The target was a TetR family transcriptional regulator C-terminal domain-containing protein from Neobacillus.

Target sequence: MRVPFARFFDYIYENRKFFSILFENKSIETNLFNLIKNLIETRRNNKQKELPKSYVSIDILTASLMGIIIWWIKDGIHYSSEYIANQISLMYK

Starting nanobody, numbered sequentially along the chain: QVQLQESGGGLVQAGGSLRLSCAASGSISNADYVGWYRQAPGKQREFVAISNKVLTGYAGSVKGRFTISRDNAKNTVYLQMNSLEPEDTAVYYCNVLTKSGEYWGQGTQVTVSA

This is the structural model for those sequences.
Amino acid sequence: MRVPFARFFDYIYENRKFFSILFENKSIETNLFNLIKNLIETRRNNKQKELPKSYVSIDILTASLMGIIIWWIKDGIHYSSEYIANQISLMYK
Amino acid sequence: QVQLQESGGGLVQAGGSLRLSCAASGSISNADYVGWYRQAPGKQREFVAISNKVLTGYAGSVKGRFTISRDNAKNTVYLQMNSLEPEDTAVYYCNVLTKSGEYWGQGTQVTVSA
Repeated sequence: MRVPFARFFDYIYENRKFFSILFENKSIETNLFNLIKNLIETRRNNKQKELPKSYVSIDILTASLMGIIIWWIKDGIHYSSEYIANQISLMYK
Repeated sequence: QVQLQESGGGLVQAGGSLRLSCAASGSISNADYVGWYRQAPGKQREFVAISNKVLTGYAGSVKGRFTISRDNAKNTVYLQMNSLEPEDTAVYYCNVLTKSGEYWGQGTQVTVSA
């Protein structure tokens, strides 16, 4: 499933109880990892249509984003989905 | 405002299968998530499975053997349990989160004999 970058973080926030249960119980499935990976690939392709450039592995970016989302749901939920999306955009130019 | 009633538990030999049902008194089509938990004697209630419209998660001990599903037309959540082991013996509870709140069933006993 392909989800626009901004809507993905809104979705996570709206379903934060569900994701909290997944993360607390270490039930991170390949499907969630692949969903995040596809999000990053889609954003990278859109950003690169004029200037092709990437030096960082998609798998490494996916793993780092997963860690940010886990932290966000566990300890950082006072930050809005918009704030999180913007911060991540600044990191992954 | 949603009442949940589990059924389908019972006694089964190791290696057997059971299908648990959880009937809801109201619509679950817009539930934020549905799930199953279990509690063995003398232990804390533990996570078994959870599902929303997009993702599904399982406890490591049941992954590959148990499948959560639902039928929105029947307002029913299911847990298909295959390759049952004595360690699966517990009272199984369904749970549903909706916009009006979080709801739990009364539980159904599953006993797996060696």

All structures and outcomes here were computed, and no affinity was measured.

The first design changed the binder's Gly57 to Ser, in CDR2, where glycine only grazed the target's Leu22 and Ser27. In silico, the edit lowered affinity. The serine packed against Leu22 and Glu29 and hydrogen-bonded to Glu29 and the Ser27 backbone, but even a small side chain may have cost more here than those bonds returned.

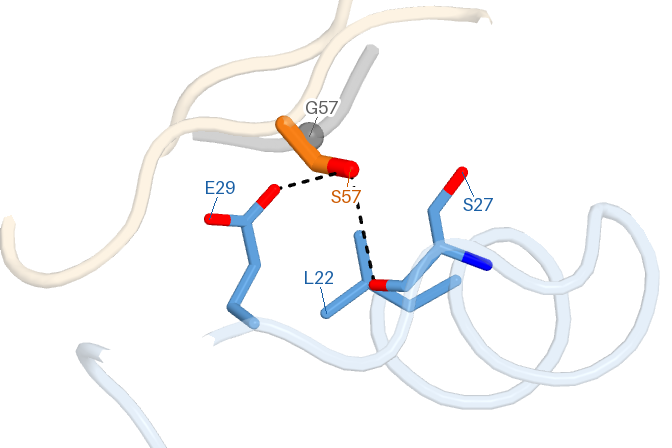
Gly57 to Ser near the target's Leu22, Ser27 and Glu29, with the old side chain gray, the new one orange and target residues blue. Only one of the repeated predictions is pictured each time, with dashes for its possible hydrogen bonds; the discussion ignores those that don't recur across predictions.

Next came Tyr33 to Lys in CDR1, where the ring lay against the target's Lys17, Phe18 and Ile21. The edit likely disfavored complex formation. Lysine kept Phe18 and Ile21 but lost Lys17, and although the binder's Phe47 and Thr56 gained contacts, a positive charge probably suited this greasy patch beside Lys17 poorly.

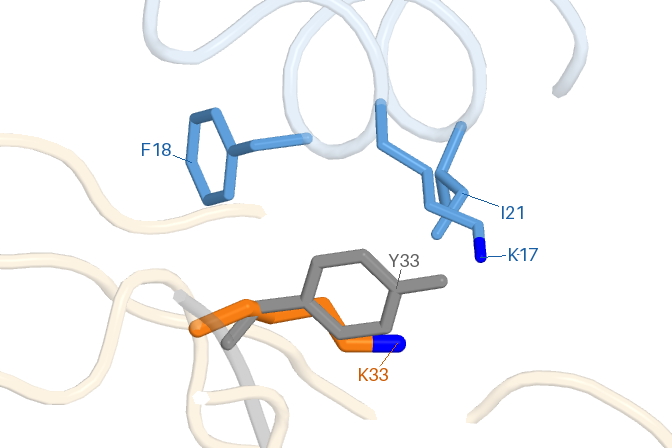
Tyr33 to Lys, with the target's Lys17, Phe18 and Ile21.

Leu97 to Tyr altered a CDR3 residue resting on the target's Lys17. When it was introduced into the parent sequence, predicted binding was essentially unchanged. Tyrosine rested on the same lysine, so the larger ring apparently found nothing more to grip.

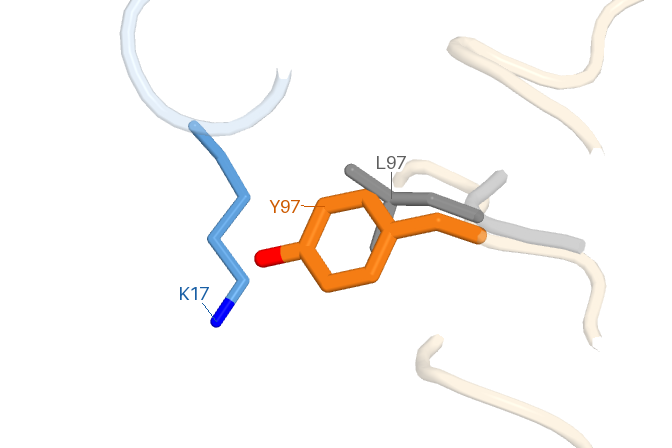
Leu97 to Tyr beside the target's Lys17.

Lys99 to Arg, also in CDR3, replaced a residue with no steady hold on the target. It was likely a wash. Arginine preserved the charge and found no lasting partner either.

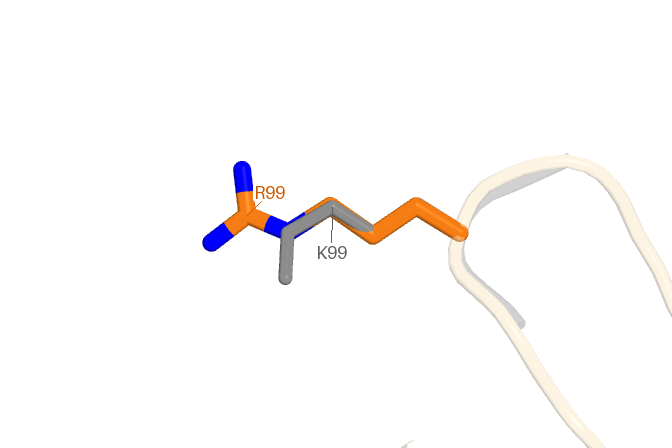
Lys99 to Arg, with no target residue near enough to draw.

Asp32 to Glu lengthened a CDR1 side chain that just brushed the target's Asn15. In this binder, the edit did not alter predicted binding. Glutamate reached Glu14 as well as Asn15, but both contacts were probably too glancing to matter.

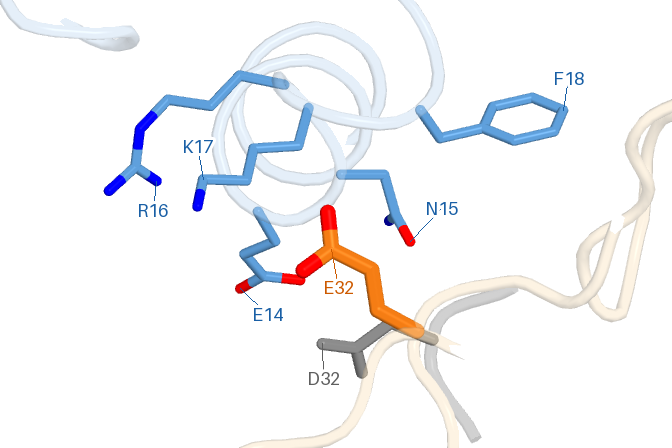
Asp32 to Glu near the target's Glu14 and Asn15.

With the starting sequence still the parent, Tyr33 to Phe removed the hydroxyl from the ring lying on the target's Lys17, Phe18 and Ile21. In silico, affinity fell sharply. The binder could no longer be placed reliably, and the tyrosine's contacts did not explain so large an effect.

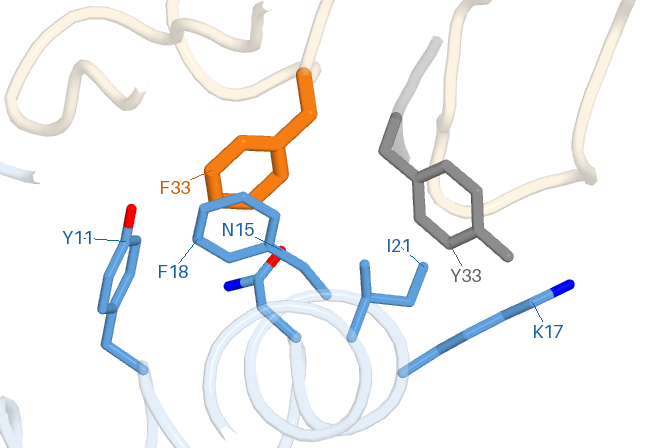
Tyr33 to Phe, with the target's Lys17, Phe18 and Ile21.

Asn52 to Lys changed a CDR2 residue that hydrogen-bonded to the target's Tyr11 and leaned on Phe18. The edit likely favored complex formation, and this design became the parent sequence. Lysine packed along Tyr11, Asn15 and Phe18 and hydrogen-bonded to Asn15, probably helped by its long hydrocarbon stem and polar tip. Elsewhere, the backbones of the binder's Val54 and Thr56 gained bonds to the target's Asn31 and Thr30, respectively. The binder's Tyr33 left Lys17, and its Phe47 traded Asn25 for Ile28.

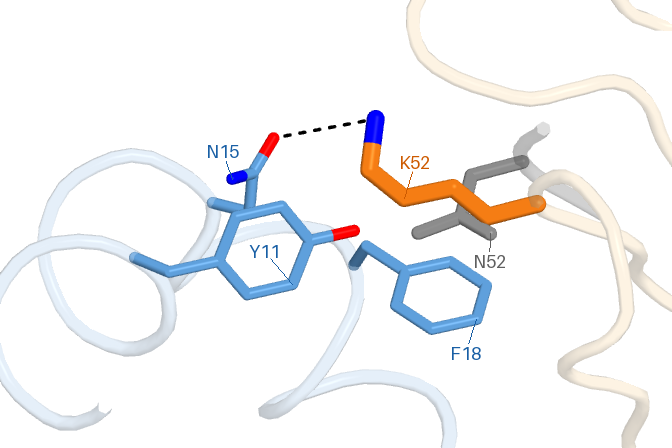
Asn52 to Lys among the target's Tyr11, Asn15 and Phe18.

Tyr58 to Gly removed the side chain from a CDR2 residue whose backbone paired with that of the target's Glu29. When it entered the parent sequence, predicted binding was greatly weakened. No dependable arrangement of the complex emerged. Glycine can make the same bond, so the ring may have been supporting the binder's own shape.

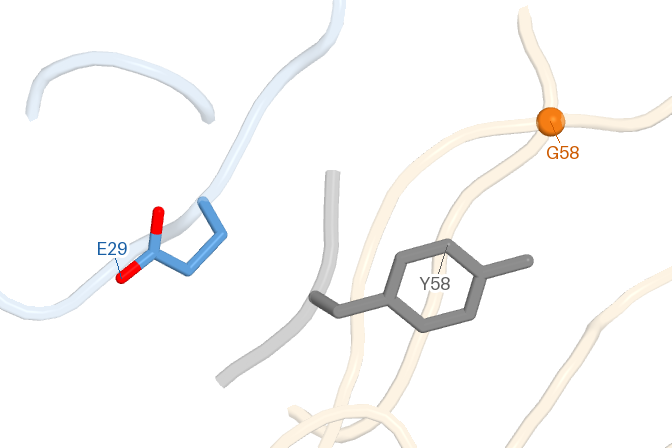
Tyr58 to Gly beside the target's Glu29.

Thr56 to Ile altered a CDR2 residue whose backbone hydrogen-bonded to the target's Thr30 and Asn31. It was likely a major setback. Isoleucine only skimmed Ile28, Glu29 and Asn31, while the binder's Tyr58 lost its pairing with Glu29 and its Leu55 lost Leu35. A bulkier, nonpolar side chain seemed to disturb the fit against this largely polar stretch.

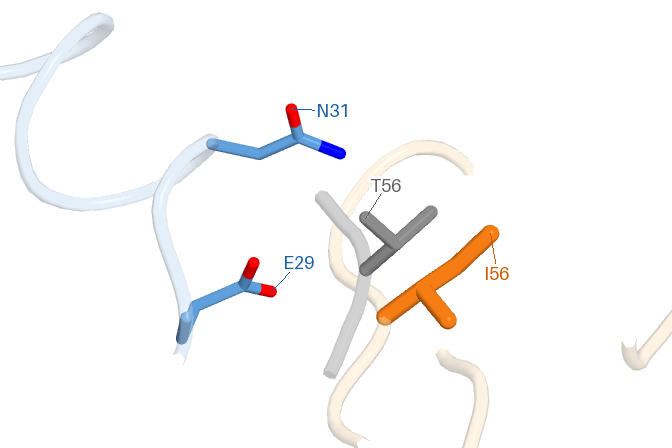
Thr56 to Ile near the target's Glu29 and Asn31.

Tyr58 to Asn put a small polar residue at the position paired with the target's Glu29 backbone. In this binder, the edit strongly reduced predicted binding. The pairing survived, and the binder's Leu55 and Gly64 even gained contacts. As with glycine, this suggested a role for the tyrosine side chain that its target contacts did not reveal.

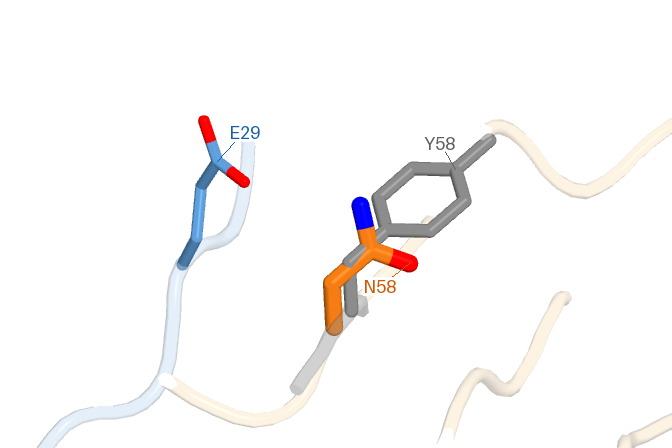
Tyr58 to Asn beside the target's Glu29.

Lys52 to Leu replaced the side chain that lay along the target's Tyr11, Asn15 and Phe18 and hydrogen-bonded to Asn15. In silico, affinity dropped steeply. Leucine still packed on Asn15 and Phe18 but lost Tyr11 and the hydrogen bond, suggesting that hydrocarbon without lysine's reach and polar tip was not enough.

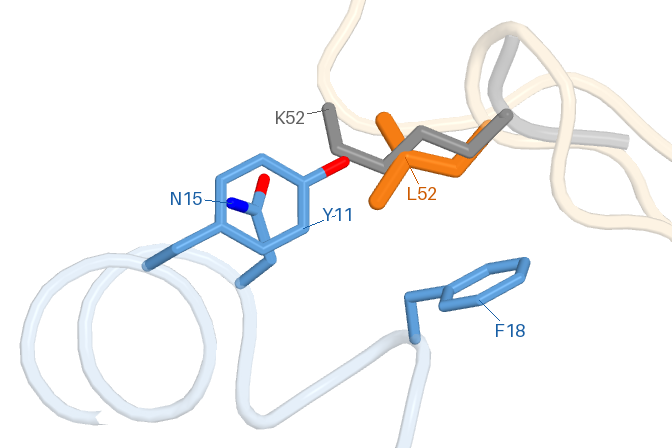
Lys52 to Leu, with the target's Tyr11, Asn15 and Phe18.

Tyr33 to Gln exchanged a ring that now touched the target's Phe18 and Ile21. The edit likely disfavored complex formation by a wide margin. Glutamine held only Phe18, and the salt bridge from the binder's Glu102 to the target's Lys17 disappeared. A polar amide was probably a poor cover for this hydrophobic surface.

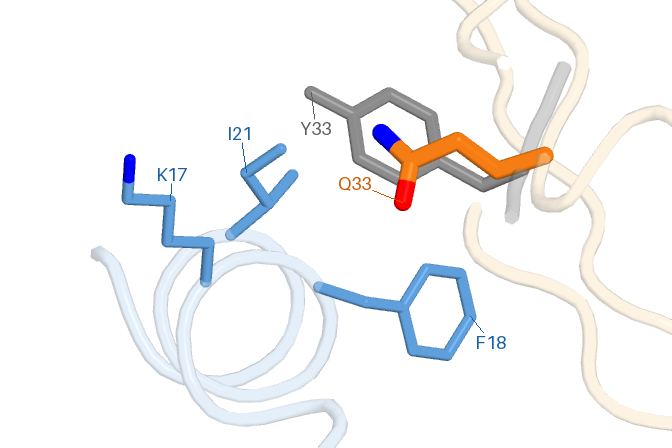
Tyr33 to Gln near the target's Lys17, Phe18 and Ile21.

Tyr33 to Ile offered a branched aliphatic side chain in place of the ring on the target's Phe18 and Ile21. When it was introduced, predicted binding improved, and the design became the parent sequence. Isoleucine covered both residues plus Lys17, and the binder shifted, bringing its Phe47 onto Leu22 and Asn25 and its Ile50 onto Leu22. Some contacts went, including the packing of the binder's Lys52 on Asn15 and the bond from its Val54 to Asn31. Since phenylalanine had fared badly, albeit in an earlier parent, compact shape probably mattered along with hydrophobicity.

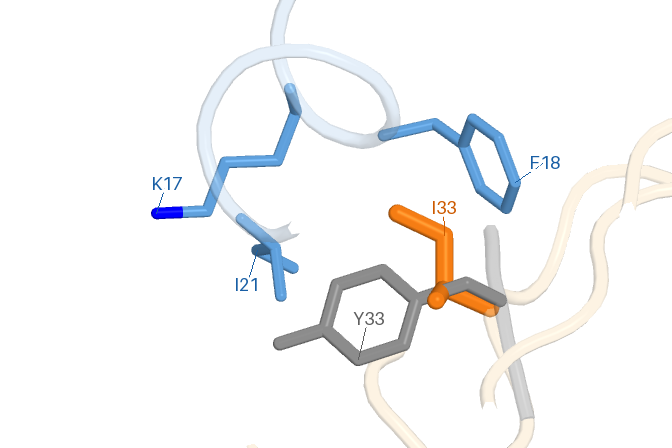
Tyr33 to Ile against the target's Lys17, Phe18 and Ile21.

Val54 to Ala trimmed a CDR2 residue in only faint contact with the target's Glu29. It was likely a wash and was not carried forward. Alanine touched Glu29 just as lightly, so the two lost methyl groups had apparently contributed little.

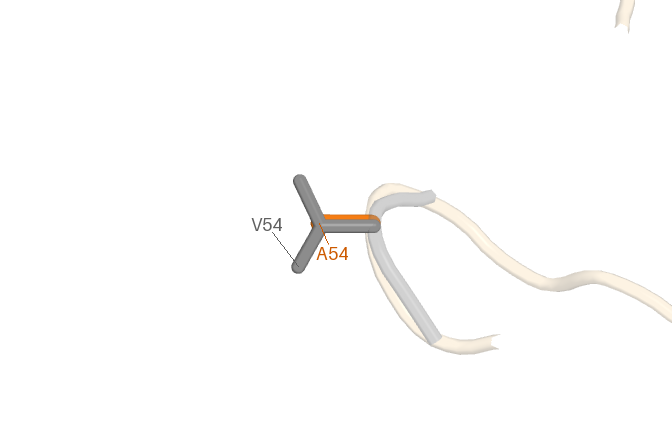
Val54 to Ala, with no target residue close enough to show.

Gly57 to Val added bulk where glycine now skirted the target's Phe18, Leu22, Ile28 and Thr30. In this binder, the edit markedly reduced predicted binding. Valine packed on the first three, but the binder's Leu55 and Thr56 lost Glu29, and its Phe47 moved from Leu22 to Ile28. The side chain seemed to act as a wedge, gaining contacts at its neighbors' expense.

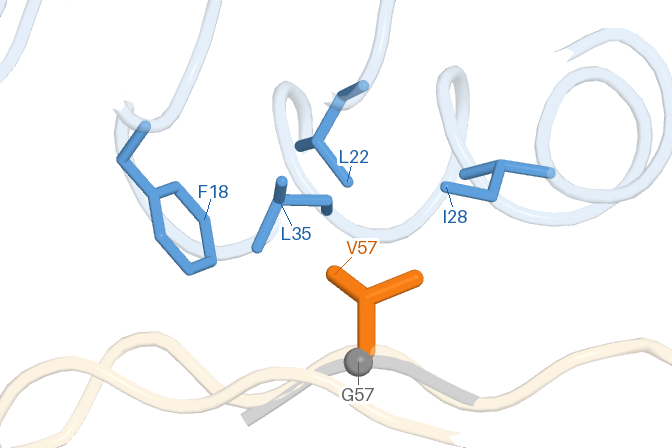
Gly57 to Val among the target's Phe18, Leu22 and Ile28.

Ile50 to Leu moved the branch point of a CDR2 side chain seated on the target's Phe18, Ile21 and Leu22. In silico, the edit raised affinity, and it joined Ile33 and Lys52 in the parent sequence. Leucine touched the same three residues, so the contacts did not explain the gain, though its shape may have fitted them more comfortably.

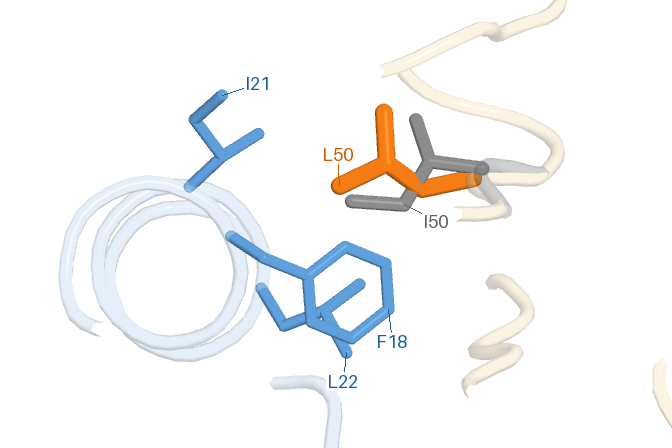
Ile50 to Leu against the target's Phe18, Ile21 and Leu22.

Gly57 to Arg introduced a long, charged side chain where glycine lightly met the target's Phe18, Leu22, Ile28 and Thr30. The edit likely disfavored complex formation severely. The model found no convincing way to seat the binder. Together with serine and valine, this suggested that the position had little room for any side chain.

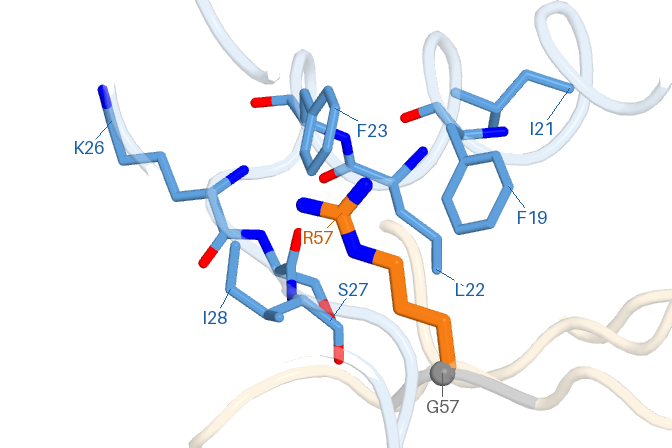
Gly57 to Arg near the target's Leu22, Ser27 and Ile28.

Lys52 to Asn restored the starting residue where lysine hydrogen-bonded to the target's Asn15 and packed on Phe18. When it was put into the parent sequence, predicted binding was much weakened. Asparagine made both contacts, but the backbone of the binder's Thr56 lost its bond to Glu29. Lysine's length or charge may have helped position CDR2 in a way neither asparagine nor leucine could.

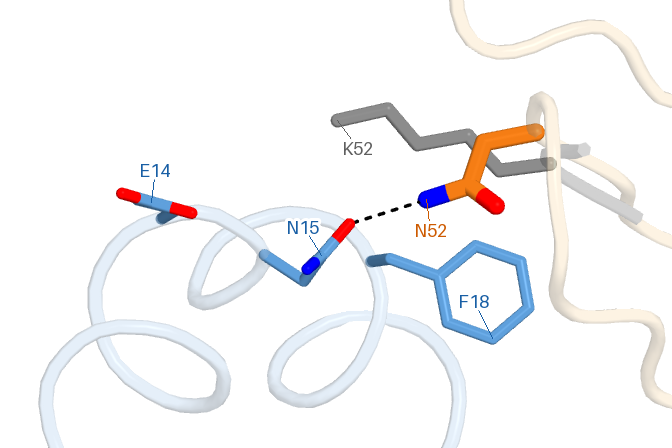
Lys52 to Asn near the target's Glu14, Asn15 and Phe18.

Leu50 to Asp placed a carboxylate where leucine sat on the target's Phe18, Ile21 and Leu22. It was likely a severe setback. No trustworthy complex was predicted, probably because burying a charge against three hydrophobic side chains was too costly.

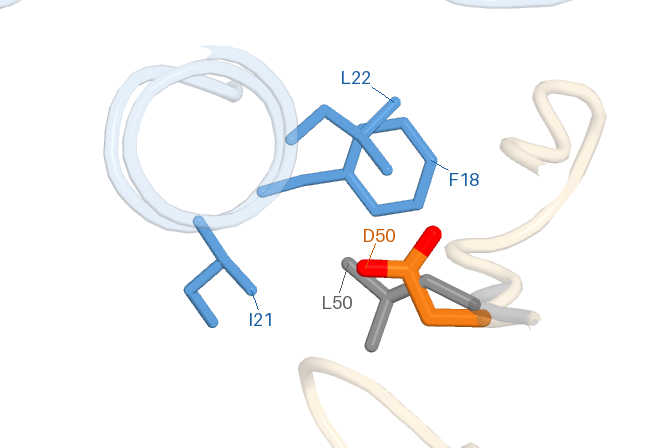
Leu50 to Asp, with the target's Phe18, Ile21 and Leu22.

The best design carried Tyr33 to Ile, Ile50 to Leu and Asn52 to Lys. Its interface was modelled with confidence, and it was predicted to bind far better than the starting nanobody.

Final sequence: QVQLQESGGGLVQAGGSLRLSCAASGSISNADIVGWYRQAPGKQREFVALSKKVLTGYAGSVKGRFTISRDNAKNTVYLQMNSLEPEDTAVYYCNVLTKSGEYWGQGTQVTVSA

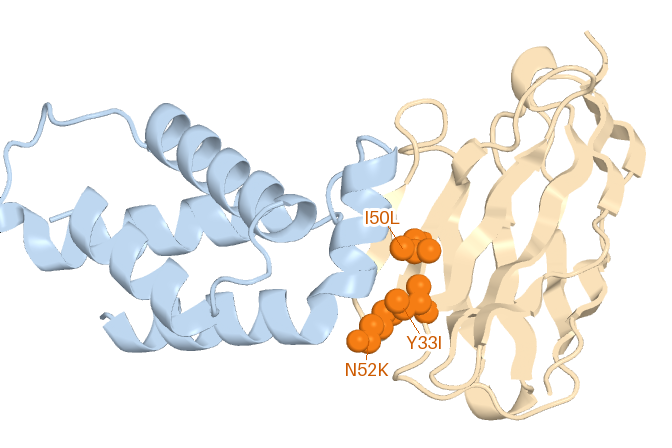
The whole final complex, with the target pale blue, the binder pale orange and the side chains that differ from the start as orange spheres.

The predictions favored a binder that covered the target's helical patch of Phe18, Ile21 and Leu22 with branched aliphatic side chains, isoleucine at 33 and leucine at 50. The binder's framework Phe47 and CDR2 Leu55 extended that packing, though neither was varied. At the edge of the patch, position 52 did best with lysine, long enough to lie on the target's Phe18 and polar enough to bond to Asn15.

Against the target's loop from Ser27 to Thr30, the models preferred hydrogen bonds from the binder's Thr56 and the Tyr58 backbone, with glycine between them and the tyrosine ring retained. The substitutions tried at binder positions 32, 54, 97 and 99 made little difference. The predictions argued against charged or polar replacements at 33 and 50, phenylalanine at 33, shorter residues at 52, isoleucine at 56, small residues at 58 and a side chain at 57, even one that added contacts.